The target is a DUF4789 domain-containing protein.

Target sequence: MANKQNRQPVYIPSICPENELLYPGDQADDWICDCRPGHLYHPTTDKCWPAYREGPCGSGQYIVLPDNSSVPVCVRNPCLVEGFVVWNGKCEVLGNSCGEKFPISLLSIDAVTLKVACVRLDEVESRFSLNVQSTCLAGSKRNIKSKC

Starting minibinder sequence: QKYKLNFTEKTRELISDVLFGPESRRHRKLLELMLKGLYLLKKKKFSEDEEEKKELAEEVKEIREEIKNSGVKEFLEAFEEDMKEIQ

A model of the two together, with the target as the first chain:
């Protein structure tokens, strides 16, 4: 394992399915596959899908995590166009810049809340390395399968 | 905002990979450099000051060379595609 002693998530294609990373487990030598940040485990397809994207849903829908649930659902995308989300009352493209100044803020998915957020690049640097993988996040494969 | 950036899909994919994939200081630095270059190019496009335009163009050129010299082709390809969209 490339990151065993540092216990940082890694991607190894032959070990984890698409949209999953290999995270440190609860034991010193334990490693587990779970969804990438900003992705949701969908039990019906047994796959992780990016939040606020069509994914396993039908046209005009996207996959999200409801506030009082650990399991994602497909809901109507108010913008009706894949890749768009409502931001400040307007339809905007995920991944484009938002905010007013440099350093650039990006319209993204908060790795903890799994909601749309405008995040400054210099503030997002540590979201993945903030040990999010060590929490039993709602929407994760580990949480949904009751392995926390 | 006048300097809003609408990235191409390649750039949005790189952003996602750097922010949500495995930690890499090298790739994080390249992303920051690329985004700065695109911001400055947009600023140049809307500038009415010819001296400012020249300064911004030179800064963008320097950034492009740094990205090229990194050897990470994905960043250079994405940067050039987005520069083309901005003009």
């Amino acid at each position: 394992m490339a990151n065993k002693q540092n216990r940082q998530p890694v991607y190894i294609p032959s070990i984890c399915p698409e949209n999953e990373l290999l995270y440190p487990g609860d034991q010193a030598d334990d490693w587990i596959c779970d969804c990438r940040p900003g992705h949701l485990y969908h039990p019906t397809t047994d796959k992780c899908w990016p939040a606020y994207r069509e994914g396993p849903c039908g046209s005009g829908q996207y996959i999200v995590l409801p506030d009082n649930s650990s399991v994602p659902v497909c809901v109507r995308n108010p913008c009706l166009v894949e890749g768009f989300v409502v931001w400040n009352g307007k339809c905007e493209v995920l991944g484009n810049s938002c905010g007013e100044k440099f350093p650039i803020s990006l319209l993204s998915i908060d790795a903890v809340t799994l909601k749309v957020a405008c995040v400054r690049l210099d503030e997002v640097e540590s979201r993945f390395s903030l040990n999010v993988q060590s929490t039993c996040l709602a929407g994760s494969k580990r949480n949904i399968k009751s392995k926390c | 905002q006048k300097y809003k950036l609408n990235f191409t899909e390649k750039t949005r994919e790189l952003i996602s990979d750097v922010l949500f994939g495995p930690e890499s200081r090298r790739h994080r630095k390249l992303l920051e450099l690329m985004l700065k270059g695109l911001y400055l190019l947009k600023k140049k496009k809307f500038s009415e000051d010819e001296e400012e335009k020249k300064e911004l163009a030179e800064e963008v050129k320097e950034i492009r060379e740094e990205i090229k010299n990194s050897g990470v082709k994905e960043f250079l390809e994405a940067f050039e595609e987005d520069m083309k969209e901005i003009q």

All structures and binding outcomes here come from computation rather than measurement.

## Candidate 1: E23Q

The binder's loop residue Glu23 has no consistent contact with the target. Would the design bind better or worse after E23Q?

Worse, according to the prediction. Gln23 only grazes target Phe128, and binder Phe20 loses its contact with target Pro37. Removing the charge may shift the loop.

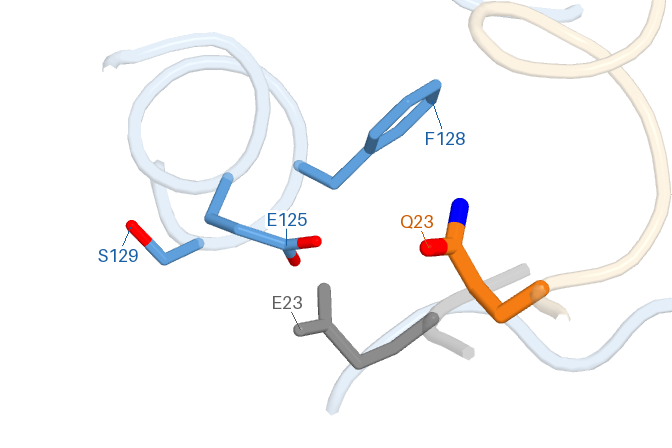
E23Q, with the old side chain in gray, the new one in orange, and target Glu125, Phe128 and Ser129 in blue. Each close-up shows one of several predicted models, with close polar atoms joined by dashes; only those that persist from model to model count as bonds in the text.

## Candidate 2: F7E+D17Q

Binder Phe7, in a loop, rests against target Gly95, Asn96, Ser97 and Leu106, and its backbone hydrogen-bonds to Asn96. Asp17, in the binder's first helix, has no regular partner. Is F7E+D17Q better, worse or the same as the best design so far?

Far worse in the model, which finds no reliable bound position. Putting a charge in place of a well-packed ring is the likely cost, though the substitutions are not tested separately.

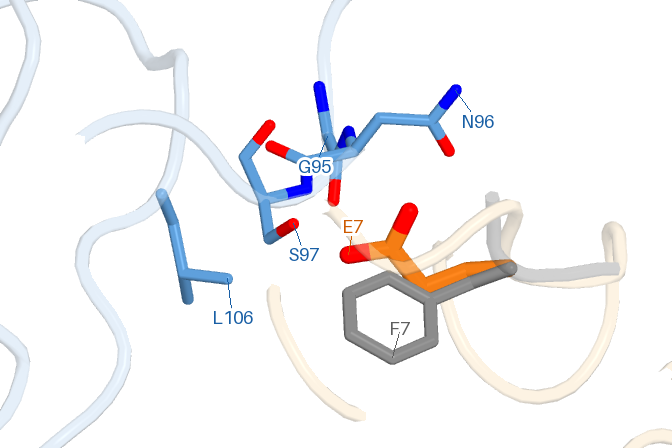
F7E laid onto the earlier design's pose, with target Gly95, Asn96, Ser97 and Leu106.

## Candidate 3: K4Q+L35Y

The binder's loop residue Lys4 forms a salt bridge with target Glu92, while Leu35, in its second helix, brushes target Ile104 and Leu121. What is the verdict on K4Q+L35Y?

Unfavorable: predicted binding is much weaker, and the binder's placement becomes uncertain. Glutamine cannot keep the salt bridge, and tyrosine may be too bulky. Either could be responsible.

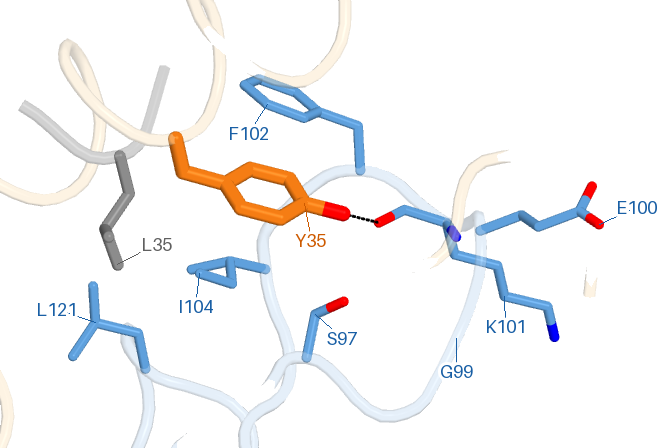
L35Y among target residues including Phe102, Ile104 and Leu121.

## Candidate 4: R12W

Arg12, in the binder's first helix, lies against target Val93 and Gly95. Is R12W a gain, a loss or a wash?

A large predicted loss, with no convincing docked arrangement. Arginine is slender and flexible, and a rigid indole probably cannot follow the same stretch of target surface.

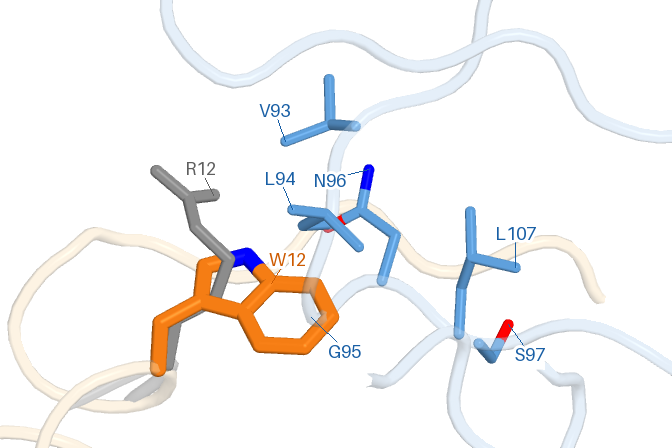
R12W laid onto the earlier design's pose, near target Val93, Leu94 and Gly95.

## Candidate 5: F20I

Phe20, also in the binder's first helix, leans on target Pro37. Does F20I reduce affinity?

Yes, predicted affinity falls. Ile20 makes only a glancing contact with target His39. Aromatic rings stack well against proline, and the shorter, branched isoleucine likely cannot reproduce that fit.

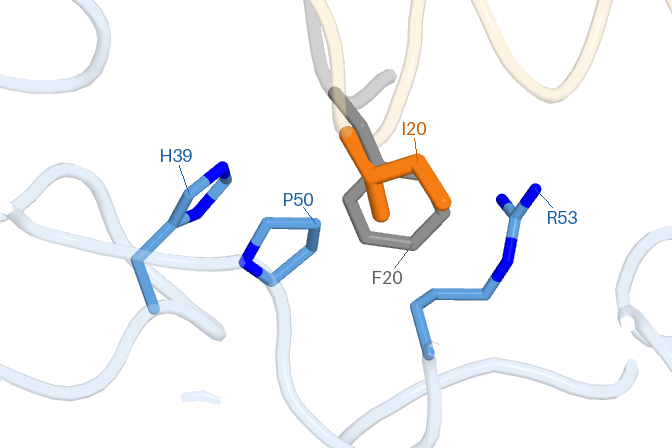
F20I with the old binder laid onto the new pose, showing target His39, Pro50 and Arg53.

## Candidate 6: F7A+D17L

Binder Phe7 nestles between the target's Gly95–Ser97 loop and Leu106, while binder Asp17 has no lasting contact. What does F7A+D17L do to affinity?

It lowers predicted affinity sharply, leaving no dependable pose. Alanine removes the whole ring, which plausibly leaves a gap, although the new leucine may also contribute.

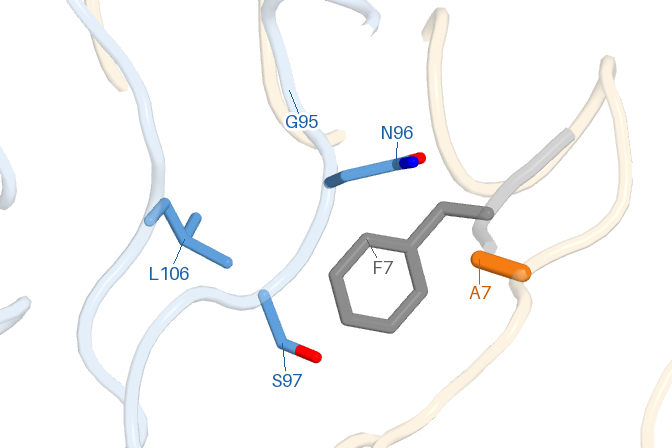
F7A beside target Gly95, Asn96, Ser97 and Leu106.

## Candidate 7: L5I+R12T

The binder's loop residue Leu5 hydrogen-bonds through its backbone to target Ser97 and touches target Ile104. Binder Arg12 meets target Val93 and Gly95. Would binding be better or worse after L5I+R12T?

Much worse, the model suggests, and it cannot place the binder with confidence. Both new side chains branch close to the backbone, which might disturb the pairing with Ser97 or the helix. Their effects cannot be separated here.

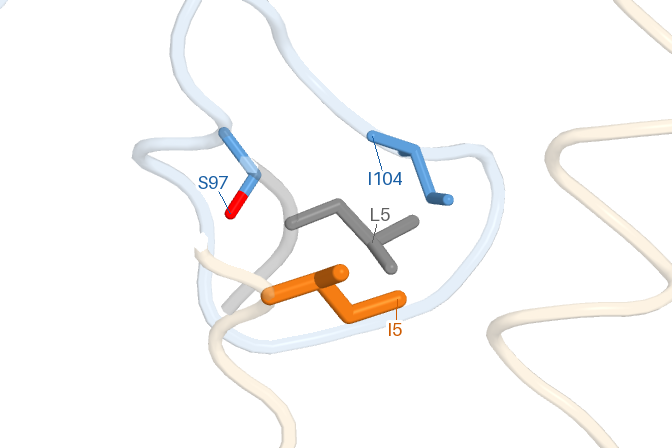
L5I with target Ser97 and Ile104.

## Candidate 8: M34I

Met34, in the binder's second helix, makes no sustained contact with the target. Is M34I better, worse or the same as the best design so far?

Worse, as modelled. Ile34 likewise stays off the interface, but binder Glu32 loses its contact with target Leu121. The effect seems indirect, perhaps through altered packing of the helix.

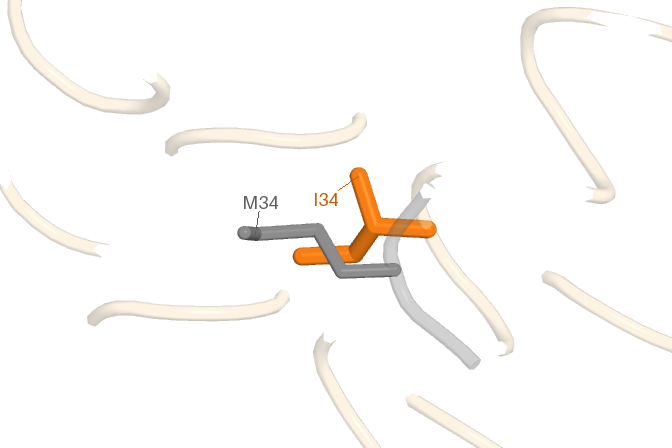
M34I, with no target residue close enough to be drawn.

## Candidate 9: L5A

Binder Leu5 holds target Ser97 with its backbone and target Ile104 with its side chain. What is the verdict on L5A?

Unfavorable: computed binding is far weaker, with no trustworthy pose. Alanine could make the same backbone hydrogen bonds, so the leucine side chain probably helps seat the loop where those bonds can form.

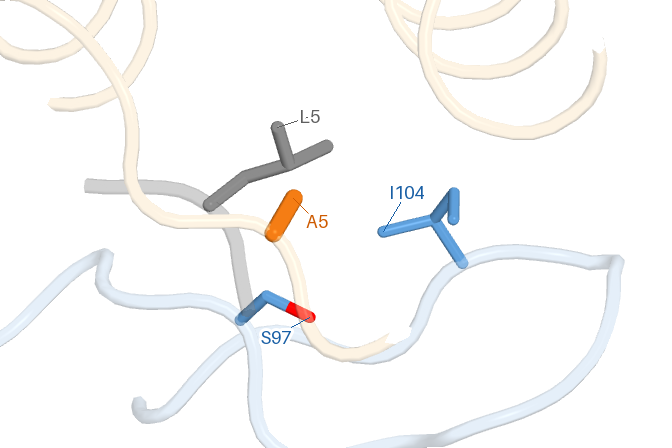
L5A with target Ser97 and Ile104.

## Candidate 10: N6K+E23A

In the binder's loops, Asn6 hydrogen-bonds to target Asn96, and Glu23 has no fixed partner. Is N6K+E23A a gain, a loss or a wash?

A predicted loss. Lys6 still touches Asn96 but lacks the hydrogen bond, Ala23 stays unengaged, and binder Lys4 picks up a contact with target Ser97. The missing bond may matter, but so may the charge at position 23, as E23Q suggests.

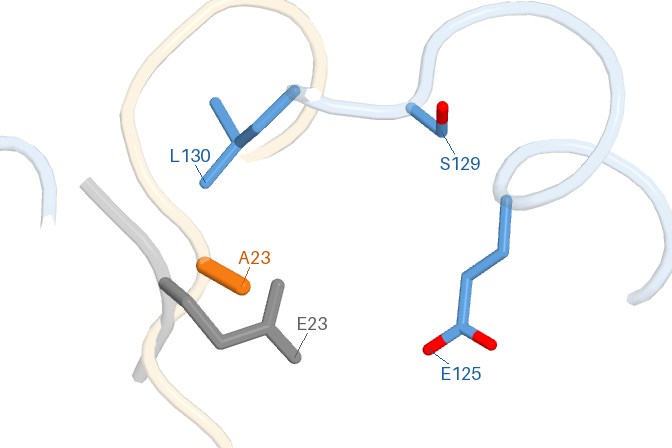
E23A near target Glu125, Ser129 and Leu130.

## Candidate 11: F7Y

Binder Phe7 fits against target Gly95, Asn96, Ser97 and Leu106. Does F7Y, which adds just a hydroxyl, reduce affinity?

Yes, predicted affinity drops steeply. Tyr7 touches only Asn96. Binder Leu5 also loses its backbone pairing with target Ser97, and binder Arg28 its hydrogen bond to target Leu121. The site seems too snug for the hydroxyl, and the misfit may displace distant parts of the binder.

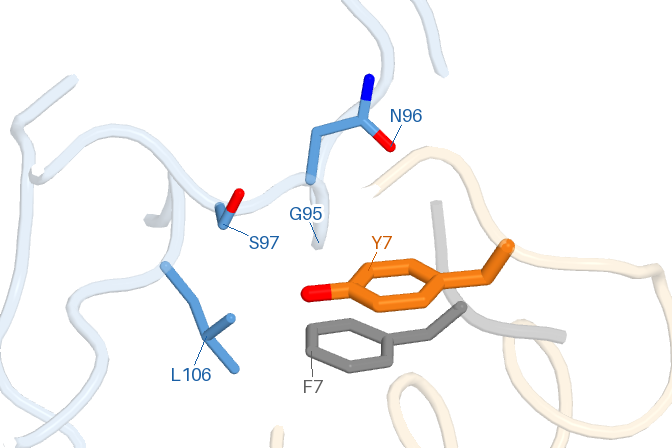
F7Y beside target Gly95, Asn96, Ser97 and Leu106.

## Candidate 12: R28L+Y39W

In the binder's second helix, Arg28 hydrogen-bonds to the backbone of target Leu121, and Tyr39 lies on target Phe102 and Ile104. What does R28L+Y39W do to affinity?

It raises predicted affinity, and both substitutions carry forward in the best design so far. Leu28 settles against target Glu125, while Trp39 keeps tyrosine's partners and adds target Lys101. Broader nonpolar contact may outweigh the lost hydrogen bond, though neither substitution can be credited alone.

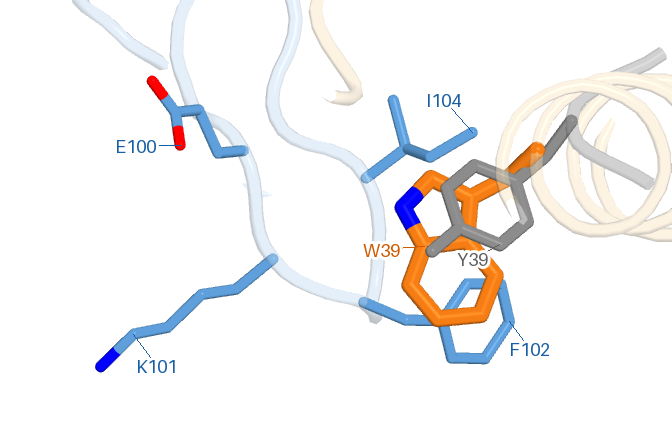
Y39W with target Glu100, Lys101, Phe102 and Ile104.

## Candidate 13: L35F+W39Y

Binder Leu35 now contacts target Leu106 and Leu121, and binder Trp39 covers target Lys101, Phe102 and Ile104. Would the design bind better or worse after L35F+W39Y?

Far worse in the prediction, with no clear binding position. The starting design docks with Tyr39, so suspicion falls on Phe35. Together with the L35Y candidate, this hints that a ring crowds position 35, though neither case isolates it.

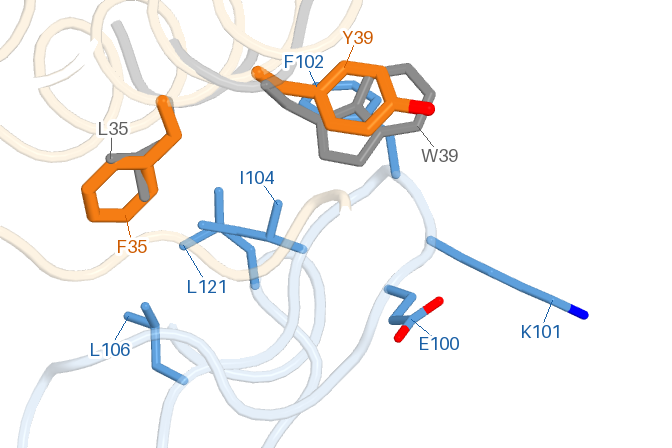
L35F+W39Y among target residues including Phe102, Ile104, Leu106 and Leu121.

## Candidate 14: V18K

Val18, in the binder's first helix, has no persistent target contact. Is V18K better, worse or the same as the best design so far?

Worse, by computation. Lys18 skims target Arg36, while binder Phe20 and Leu28 gain contacts with target Arg127 and Val124, respectively. Those gains do not explain the decline. Repulsion from Arg36 or poorer packing within the binder might.

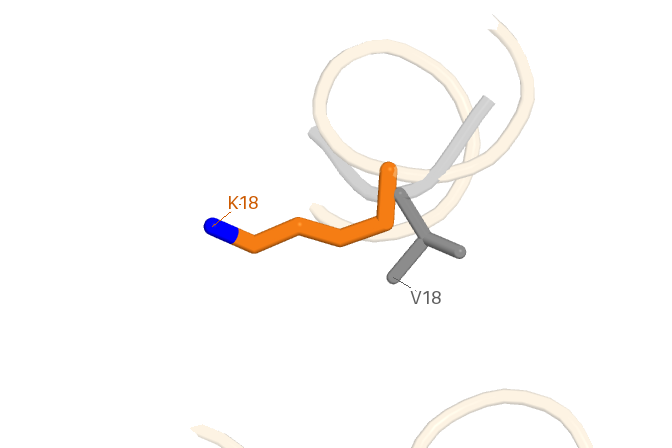
V18K, with no target residue near enough to be drawn.

## Candidate 15: D17E+E32Q

Binder Asp17 has no stable target partner, and Glu32, in the binder's second helix, rests on target Leu121. What is the verdict on D17E+E32Q?

Favorable: predicted binding is stronger, and this becomes the best design so far. Glu17 remains unengaged and Gln32 stays on Leu121, but binder Phe20, Pro22 and Glu23 gain contacts with target Gly38, Tyr11 and Phe128, respectively. Removing a negative charge near target Asp122 and Glu125 may ease repulsion, or Glu17 may steady its helix.

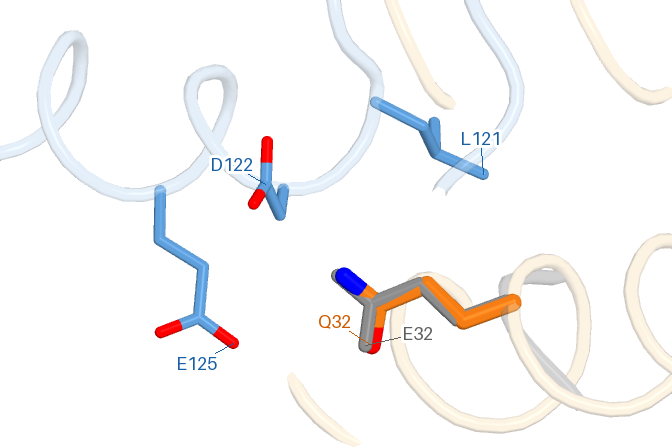
E32Q near target Leu121, Asp122 and Glu125.

## Candidate 16: L35M+W39V

Binder Leu35 now touches target Ile104 and Leu106. Binder Trp39 lies on target Phe102 and Ile104 and hydrogen-bonds to the backbone of target Glu100. Is L35M+W39V a gain, a loss or a wash?

A predicted loss. Met35 meets target Ile104 and Leu121, and Val39 keeps tryptophan's packing partners without the hydrogen bond. Binder Tyr3 loses target Glu100, although binder Phe7 gains target Ser97. The small valine may cover this surface poorly.

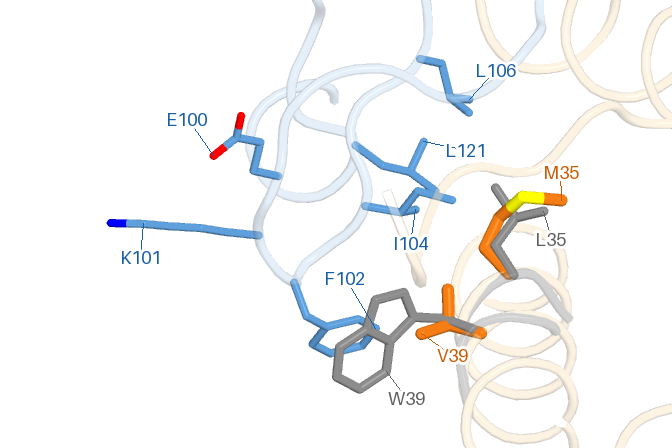
L35M+W39V with target residues including Glu100, Phe102, Ile104 and Leu121.

## Candidate 17: L28K+K36E

In the binder's second helix, Leu28 sits against target Val124 and Glu125, and Lys36 against target Phe102. Does L28K+K36E reduce affinity?

Yes, modelled affinity decreases greatly. Lys28 hardly reaches Glu125, while Glu36 stays on Phe102. Binder Gln1 and Tyr3 lose target Glu100, and binder Glu23 loses target Phe128. Poorer nonpolar packing at position 28 and a new negative charge near the Glu100 loop are both plausible causes.

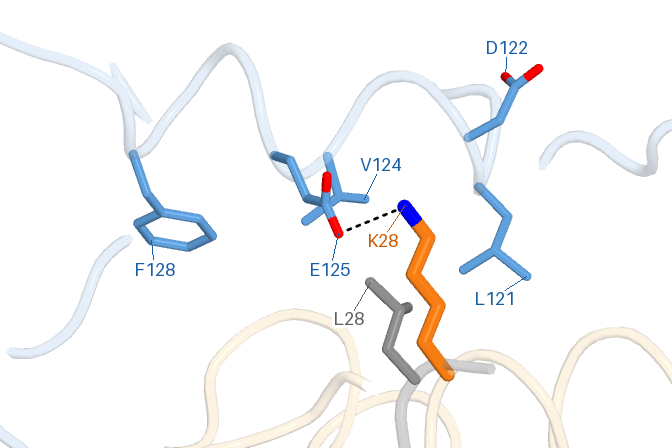
L28K near target Leu121, Val124, Glu125 and Phe128.

## Candidate 18: L35M

Binder Leu35 contacts target Ile104 and Leu106. What does L35M alone do to affinity?

It raises predicted affinity, and the substitution is kept. Met35 spans target Ile104 and Leu121, and binder Gln32 gains a hydrogen bond to the backbone of Leu121. Flexible, unbranched methionine probably fits this space better. Candidate 16 differs from this design only by W39V, which points to valine as the source of that loss.

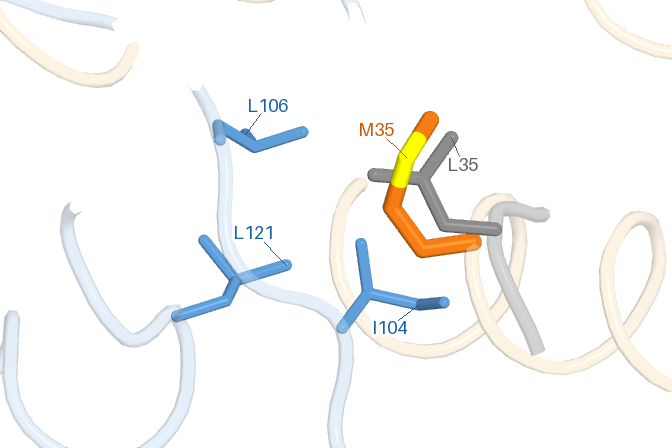
L35M with target Ile104, Leu106 and Leu121.

## What the predictions favor

The best design overall carries D17E+R28L+E32Q+L35M+Y39W. It is predicted to bind far better than the start, with a confidently modelled interface.

Final sequence: QKYKLNFTEKTRELISEVLFGPESRRHLKLLQLMMKGLWLLKKKKFSEDEEEKKELAEEVKEIREEIKNSGVKEFLEAFEEDMKEIQ

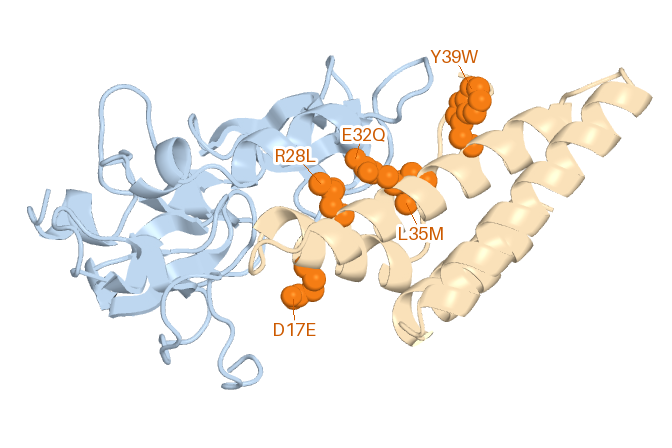
The whole final complex, with the target in pale blue, the binder in pale orange, and side chains that differ from the start as orange spheres.

The predictions favor preserving the binder's opening loop. Phenylalanine at position 7 fits target Gly95, Asn96 and Leu106, and even tyrosine there is very costly. Leucine at 5, whose backbone pairs with target Ser97, fares far better than alanine. Binder Lys4 and Asn6 supply polar contacts to target Glu92 and Asn96, though neither is tested alone.

In the binder's first helix, they favor a slender arginine at 12 and an aromatic ring at 20 against target Pro37. Binder Ile15 and Leu19 add nonpolar contacts but are never varied. The following loop does best with glutamate at 23.

Along the second helix, they favor a largely nonpolar face: leucine at 28 against target Val124, Glu125 and Phe128, neutral glutamine at 32 by target Leu121, methionine at 35 between target Ile104 and Leu121, and tryptophan at 39 over target Phe102 and Ile104. Of these preferences, only methionine over leucine and tryptophan over valine are isolated.

The predictions argue against tryptophan at binder position 12, isoleucine at 20 and, less certainly, rings at 35 or lysine at 28 paired with glutamate at 36. They also favor keeping binder Val18 and Met34, a reminder that residues without a regular target contact can still matter.